A minibinder against a bacterial histidine phosphatase family protein

The binder covers a surface built from several helices and neighboring loops of its target, a bacterial histidine phosphatase family protein. This surface mixes hydrophobic patches, rich in leucine and alanine, with charged arginine, aspartate and glutamate side chains.

Target sequence: MTVRVMLISPAMNAALREARFAGDAPLDDSGIRQTRSAAASVPAADRARHGPSRRCTLTADALGLRSAVDNALRDWELGRWTGARLDEVGAREPEAVAAWLADPSATPHGGESLLDLCARAGAWLDAPHTRGEGRVLAVAEPSVVRAAVVHALALPPQAFWRLDVAPLTLTELSGRSGRWNLRVGRPLAAEAGR

Starting binder, 90 residues long: MRERLLELARRLEEKIGRFRLPVWALMATIVGREVEKATGVELRVTAVYDFDRNTVKIVAEDGSRVLFEIAPPGEIEELIDFFERLARSR

The two are predicted to dock like this:
Amino acid sequence: MTVRVMLISPAMNAALREARFAGDAPLDDSGIRQTRSAAASVPAADRARHGPSRRCTLTADALGLRSAVDNALRDWELGRWTGARLDEVGAREPEAVAAWLADPSATPHGGESLLDLCARAGAWLDAPHTRGEGRVLAVAEPSVVRAAVVHALALPPQAFWRLDVAPLTLTELSGRSGRWNLRVGRPLAAEAGR
Amino acid sequence: MRERLLELARRLEEKIGRFRLPVWALMATIVGREVEKATGVELRVTAVYDFDRNTVKIVAEDGSRVLFEIAPPGEIEELIDFFERLARSR
Repeated sequence: MTVRVMLISPAMNAALREARFAGDAPLDDSGIRQTRSAAASVPAADRARHGPSRRCTLTADALGLRSAVDNALRDWELGRWTGARLDEVGAREPEAVAAWLADPSATPHGGESLLDLCARAGAWLDAPHTRGEGRVLAVAEPSVVRAAVVHALALPPQAFWRLDVAPLTLTELSGRSGRWNLRVGRPLAAEAGR
Repeated sequence: MRERLLELARRLEEKIGRFRLPVWALMATIVGREVEKATGVELRVTAVYDFDRNTVKIVAEDGSRVLFEIAPPGEIEELIDFFERLARSR
């Protein structure tokens, strides 16, 4: 008995373009257009969720999804770093940034550690909504997608930093708790504009 | 400054492997700020992702020009060299 969990990363927004920590910026016009043209490529699903951020909500809307908001899919809680520019934090706190990257348990920002994020994403992935069979679709933050993959494959937490999740990328995890298989991510609309 | 940045990069690579895009964007901002501190020169740039090319770009603050581009598995020395050159050109 197998469930398919399909994770779609949200479209590009200004915070991502400006290299900010986890800000809640809306989609830019280019992101909206890309999302709408990708809507036809969205796989069929029995259940749909989206993270509470503006980019996840707007992406789900532009894809035409009837999805429920799910707070477990919220972005990495980065405390006092949230919304700040990477260059500001990197200049002000270079040792804290180094610790954050190197130590999965570190919380120099006062928010969630990497271990906390992986536990939250893993709990979501293993929750009752993914039991049985069928297809679950979620628009989820890139950080949550990476953490879910780390959990699903029982990877060392540091593997989180080795995973790229581009905007509007479909990542599929199939199976059940303790027995997840990954299909490597693919652009949602890659075939449309060849 | 250079030695400290090289040691930081080496230690991080030992823990998390060759840098991917998110870490490259973060390292670009750290290196740029360290060069500004060491030289006293304001560089007026920002790092942006180019997901189509799988790169991080250093662009002028007004967005008008791409000044440098680095892709995994780039080397931290390339960033340091670029930012030092940029500082000298100001």

At the start, Leu12, Lys15 and Ile16 in the binder's first helix meet the target around Leu101, Ala102, Gln158 and Trp161. The binder's second helix lies across target Leu86, Asp87, Ala91, Val97 and Leu101, while its loops reach target Asp164 and a patch around Met12.

All structures and changes in binding described here are computational predictions, with no measurement to confirm them. Each variant is made from the baseline, meaning the best design so far, and is compared with it.

The first mutation, P22E, replaces a proline in the binder's second helix that has no consistent contact with the target. Predicted binding is greatly improved, and this variant becomes the baseline. Glu22 forms a salt bridge with target Arg146, a charge pairing that probably accounts for the gain. Removing proline may also relax the local backbone.

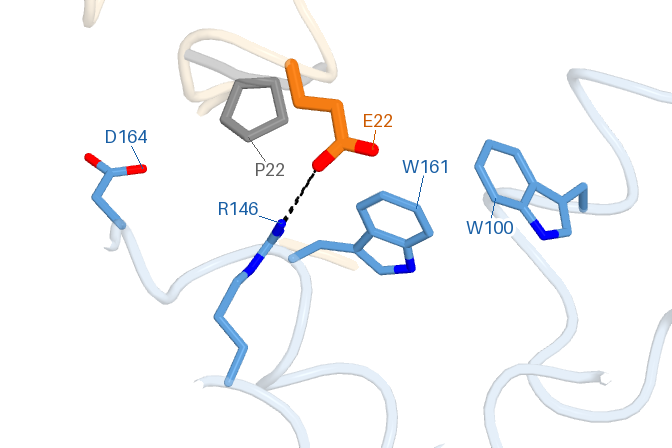
P22E near target Trp100, Arg146, Trp161 and Asp164, with the old side chain in gray, the new one in orange and target residues in blue. In every panel, a dashed line is a polar contact in that particular model; a bond that most other predictions lack is treated as absent in the text.

F51D changes a binder loop residue whose aromatic ring rests against target Met12 and Pro167. The variant ranks far lower and is set aside. It cannot be placed reliably on the target, so its contacts are unknown. A likely problem is that aspartate is costly to pull out of water and offers little to a hydrophobic patch.

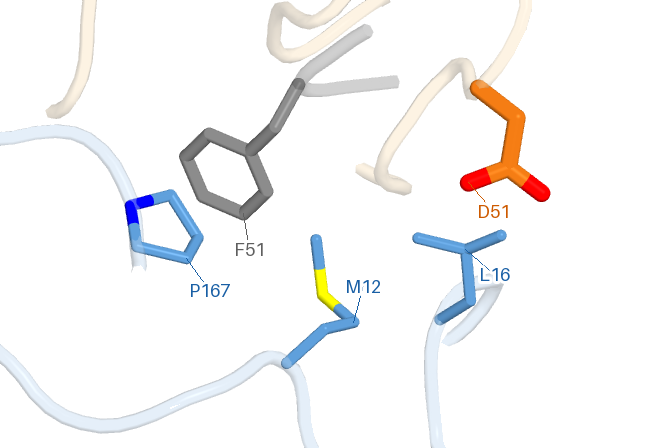
F51D, laid onto the baseline's pose, with target Met12, Leu16 and Pro167.

In the binder's first strand, V48Y replaces a valine that only grazes target Arg17. Predicted binding is much weaker, so valine stays. No dependable bound arrangement emerges for this variant. The larger tyrosine may crowd the adjacent stretch of target, although there are no contacts to confirm that.

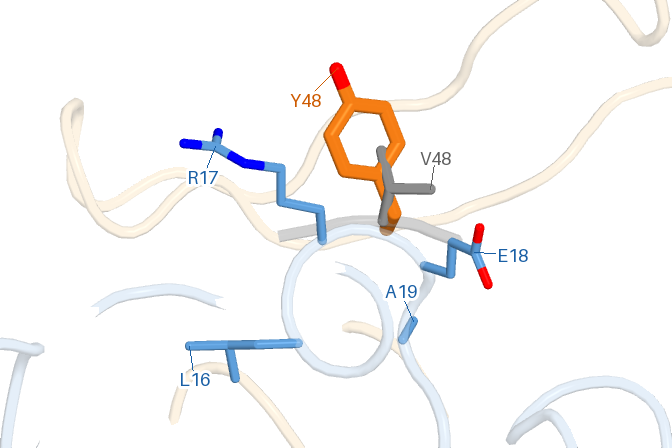
V48Y beside target Leu16, Arg17, Glu18 and Ala19.

R20N alters the loop between the binder's first two helices, where Arg20 lies against target Arg162 and forms a salt bridge with target Asp164. This variant ranks higher and is carried forward. Asn20 sits against target Trp161, Arg162 and Asp164, makes a backbone-to-backbone hydrogen bond with Trp161, and hydrogen bonds to the backbone of target Leu163. Nearby, binder Ile16 and Leu21 gain backbone hydrogen bonds to target Arg162 and Asp164, respectively. The shorter side chain seems to let the loop settle closer, which could outweigh the lost salt bridge.

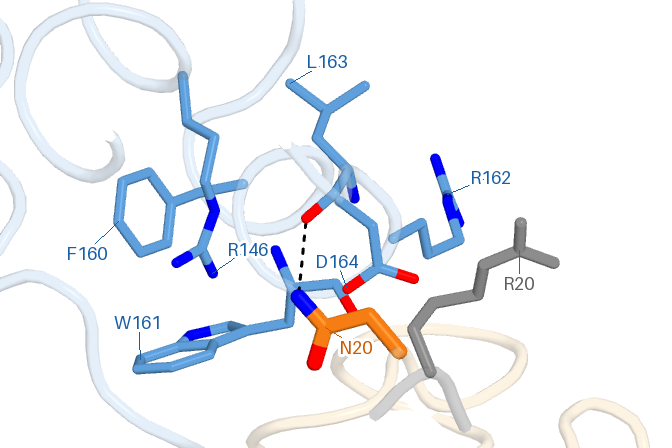
R20N among target Arg146, Phe160, Trp161, Arg162, Leu163 and Asp164.

F51V returns to binder Phe51, which in this baseline touches target Met12, Leu16, Ala166 and Pro167. Predicted binding is sharply reduced, and the mutation is dropped. Valine reaches only Met12 of that patch, and binder Leu21 loses its hold on target Asp164. Hydrophobic character alone appears insufficient here, since valine lacks the ring's reach.

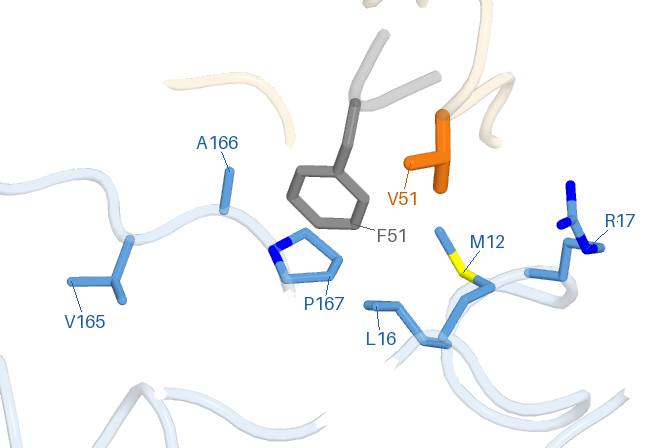
F51V with target Met12, Leu16, Arg17, Val165, Ala166 and Pro167.

F51P puts proline in place of the same ring, over the same target patch. The result ranks far below the baseline, which keeps Phe51. Proline touches target Met12 and Pro167 but misses Leu16 and Ala166, and binder Ile16 loses its backbone hydrogen bond to target Arg162. Aspartate, valine and proline all lack a broad aromatic face, which may be their shared shortcoming.

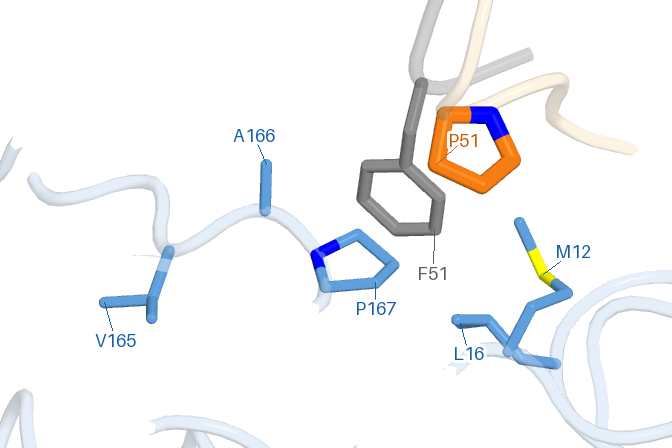
F51P with target Met12, Leu16, Val165, Ala166 and Pro167.

V23I adds a carbon to a residue of the binder's second helix that nestles against target Leu101 and Trp161. Predicted binding is much weaker, and Val23 is retained. Isoleucine touches the same partners, but binder Asn20 loses its backbone pairing with target Trp161, even as it gains a hydrogen bond to Asp164. The first helix also gives up some contact. The extra bulk plausibly shifts the binder in a snug site.

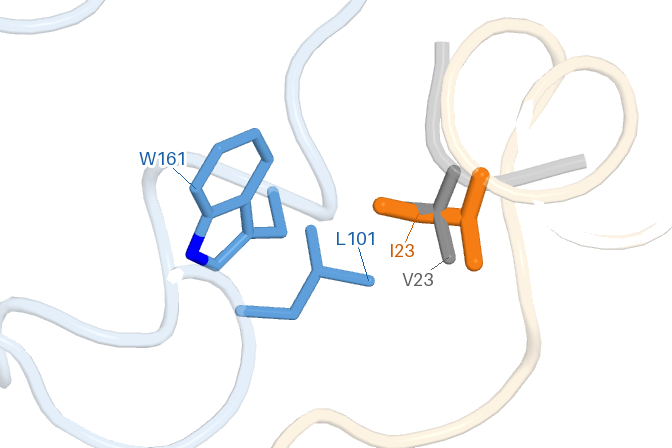
V23I next to target Leu101 and Trp161.

In the binder's first helix, K15Q replaces a lysine that leans on target Ala102. The variant ranks far lower and is not kept. Its position on the target is uncertain, and the old contact with an alanine does not explain so large an effect.

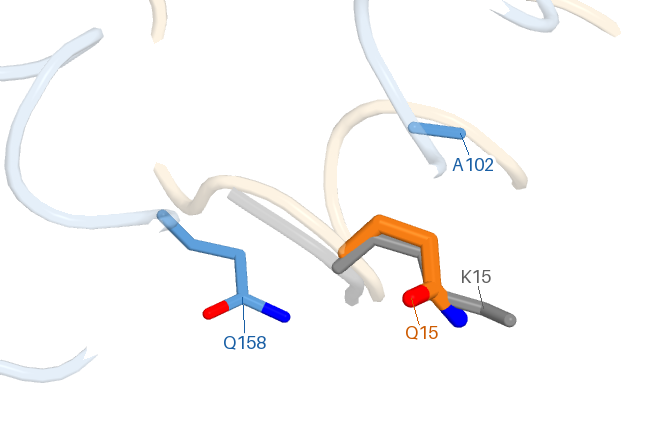
K15Q near target Ala102 and Gln158.

G17D gives a side chain to a binder loop glycine that lightly brushes target Arg162. Predicted binding is greatly reduced, leaving the baseline as it is. The variant has no reliably modelled placement. Although aspartate might seem a natural partner for arginine, glycine permits backbone angles that other residues adopt less easily, and this turn may depend on them.

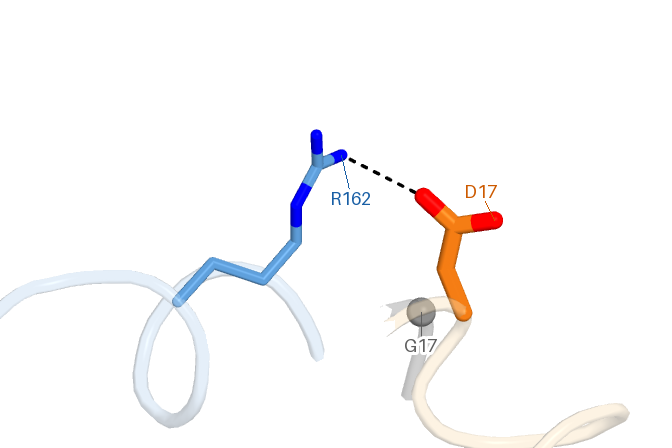
G17D beside target Arg162.

T46Y changes a threonine in the binder's first strand that hydrogen bonds to target Asp87. This variant ranks lower and is set aside. Tyrosine makes only glancing contact with target Arg85 and Asp87, so it apparently gives up a polar interaction without supplying a useful replacement.

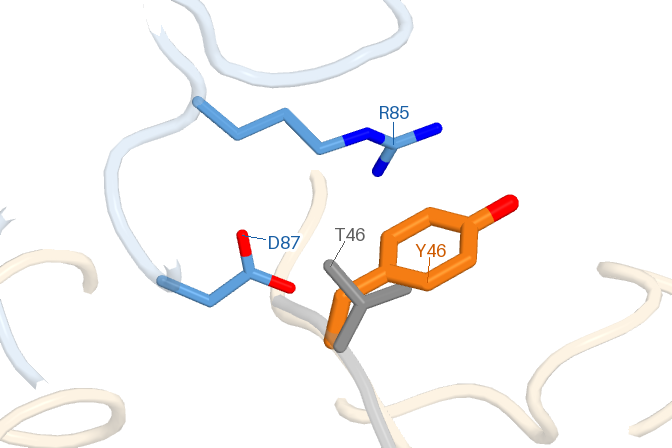
T46Y with target Arg85 and Asp87.

T46R replaces that same threonine, the partner of target Asp87, with arginine. Predicted binding is stronger, and the mutation joins the baseline. Arg46 hydrogen bonds to the backbone of target Glu18, while binder Ile30 gains contact with target Pro94. The arginine also lies near target Arg85, a potentially repulsive pairing. Its long, flexible side chain may make up for this by reaching a partner that threonine and the rigid tyrosine do not.

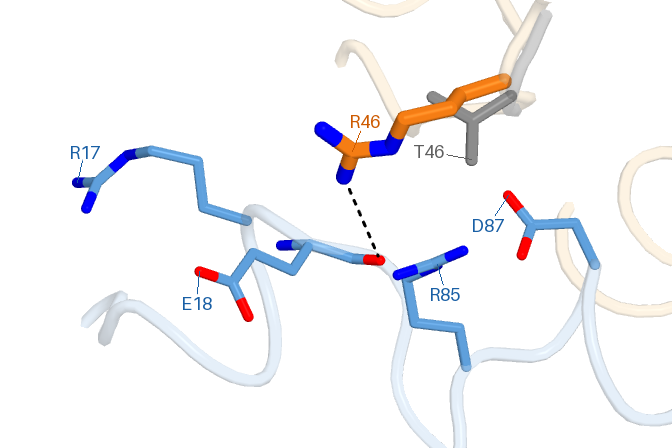
T46R with target Arg17, Glu18, Arg85 and Asp87.

R18Y swaps a binder loop arginine that only skims target Trp161 and Arg162. The variant ranks far lower, so Arg18 remains. Tyrosine finds no lasting target contact. Binder Asn20 rearranges, losing its backbone pairing with target Trp161 and its bond to Leu163 while forming other hydrogen bonds to Trp161 and Asp164. An indirect effect on the loop is possible, but these contacts do not clearly explain the loss.

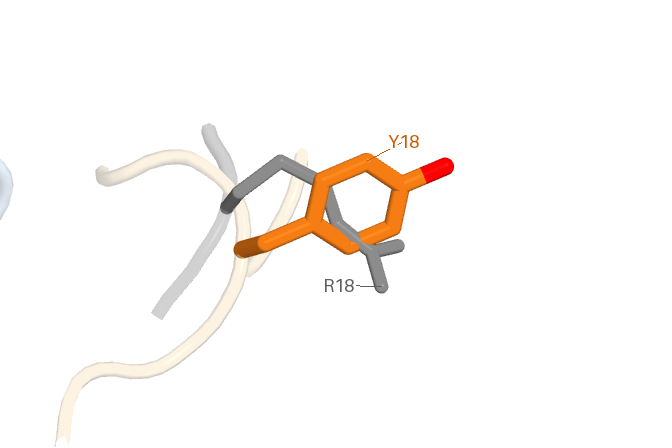
R18Y, with no target residue close enough to be drawn.

At the start of the binder's second helix, L21F replaces a leucine that touches target Asp164 and makes a backbone hydrogen bond to it. Predicted binding is much weaker, and leucine is kept. Phenylalanine still touches Asp164, but the hydrogen bond disappears, as does the one between binder Arg46 and target Glu18. Accommodating the ring may move the binder's backbone out of position.

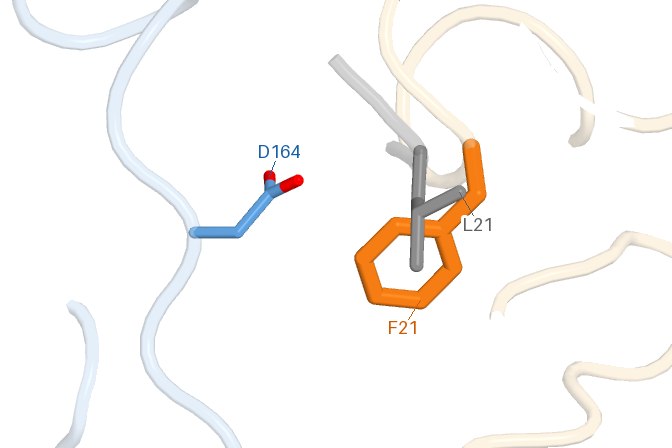
L21F beside target Asp164.

I16W enlarges a residue in the binder's first helix that contacts target Gln158 and Trp161 and has a backbone hydrogen bond to Arg162. It ranks far below the baseline and is dropped. The new tryptophan keeps that bond and the Gln158 contact, but trades target Trp161 for Ala102. Binder Leu12 and Lys15 lose contact with target Ala98 and Ala102, respectively, suggesting that the bulky ring displaces the helix.

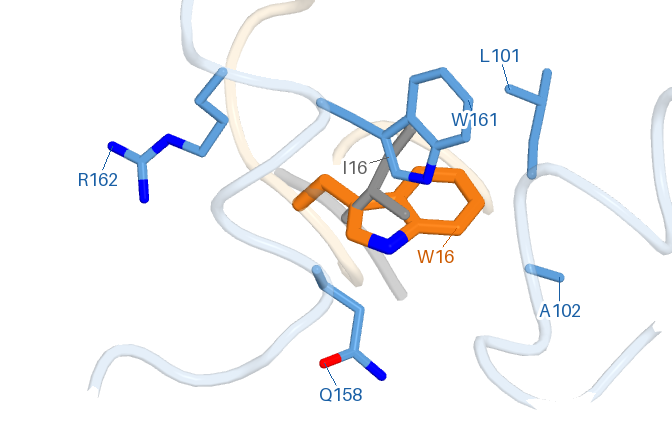
I16W among target Leu101, Ala102, Gln158, Trp161 and Arg162.

In the binder's second strand, N54D changes an asparagine in marginal contact with target Asp164. Predicted binding is greatly reduced, so Asn54 stays. The new aspartate has no persistent target contact, and binder Arg46 loses its bond to target Glu18. Because asparagine and aspartate have nearly the same shape, charge repulsion from target Asp164 is a reasonable explanation.

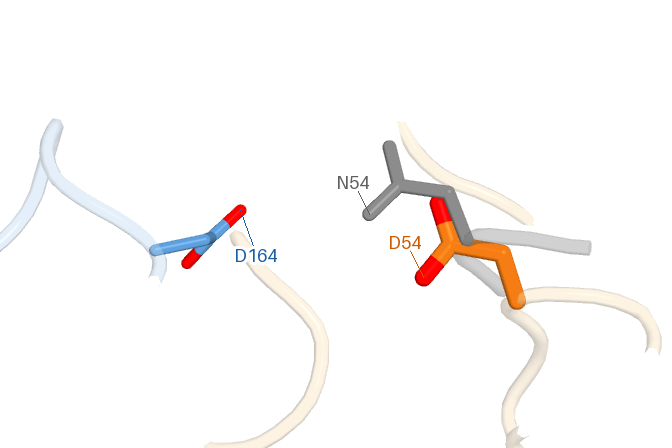
N54D near target Asp164.

T29G removes a side chain in the binder's second helix that rests on target Asp87 and Gly90. The variant ranks higher and becomes the baseline. Gly29 only brushes target Asp87, Gly90 and Ala91. Elsewhere, binder Ile16 gains contact with target Leu101 but loses its bond to Arg162, and binder Asn20 exchanges its backbone pairing for other hydrogen bonds to target Trp161 and Asp164. Glycine usually destabilizes a helix, but here less bulk may let the surfaces fit better. Similar shifts accompany R18Y, so they alone do not explain the gain.

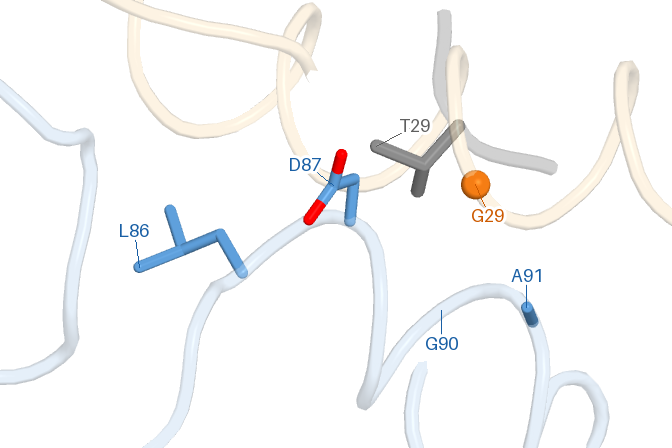
T29G facing target Leu86, Asp87, Gly90 and Ala91.

The best design overall is P22E/R20N/T46R/T29G. It ranks far higher than the start, and its interface is predicted with confidence.

Final sequence: MRERLLELARRLEEKIGRFNLEVWALMAGIVGREVEKATGVELRVRAVYDFDRNTVKIVAEDGSRVLFEIAPPGEIEELIDFFERLARSR

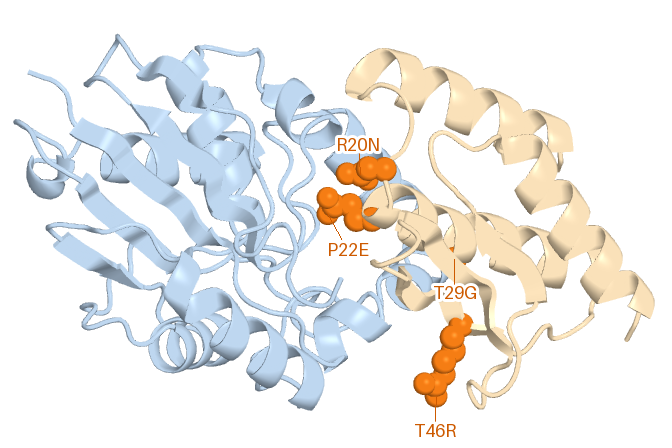
The whole final complex, with the target in pale blue, the binder in pale orange and the side chains that differ from the start as orange spheres.

The predictions favor a binder that covers this target's hydrophobic patches with closely fitted side chains. Binder position 51 does best with phenylalanine, spanning target Met12, Leu16 and Pro167. Binder Ile16 and Val23 suit the region around target Leu101 and Trp161 better than the larger replacements tried. Binder Leu12, Leu26 and Ile30 extend the hydrophobic contact, and Ala47 and Tyr49 make backbone hydrogen bonds to target Asp87 and Arg17, although no variant tests these positions.

Among the binder's polar contacts, the predictions favor glutamate at 22 opposite target Arg146 and a compact hydrogen bonding asparagine at 20. They also prefer arginine at 46, which in the final model lies against target Arg85 without its earlier bond to Glu18. Glycine is favored at binder positions 17 and 29, and Lys15, Arg18 and Leu21 are best retained on this evidence. The changes to avoid are smaller or acidic residues at 51, added bulk at 16, 21, 23 or 48, tyrosine at 18 or 46, and aspartate at 17 or 54.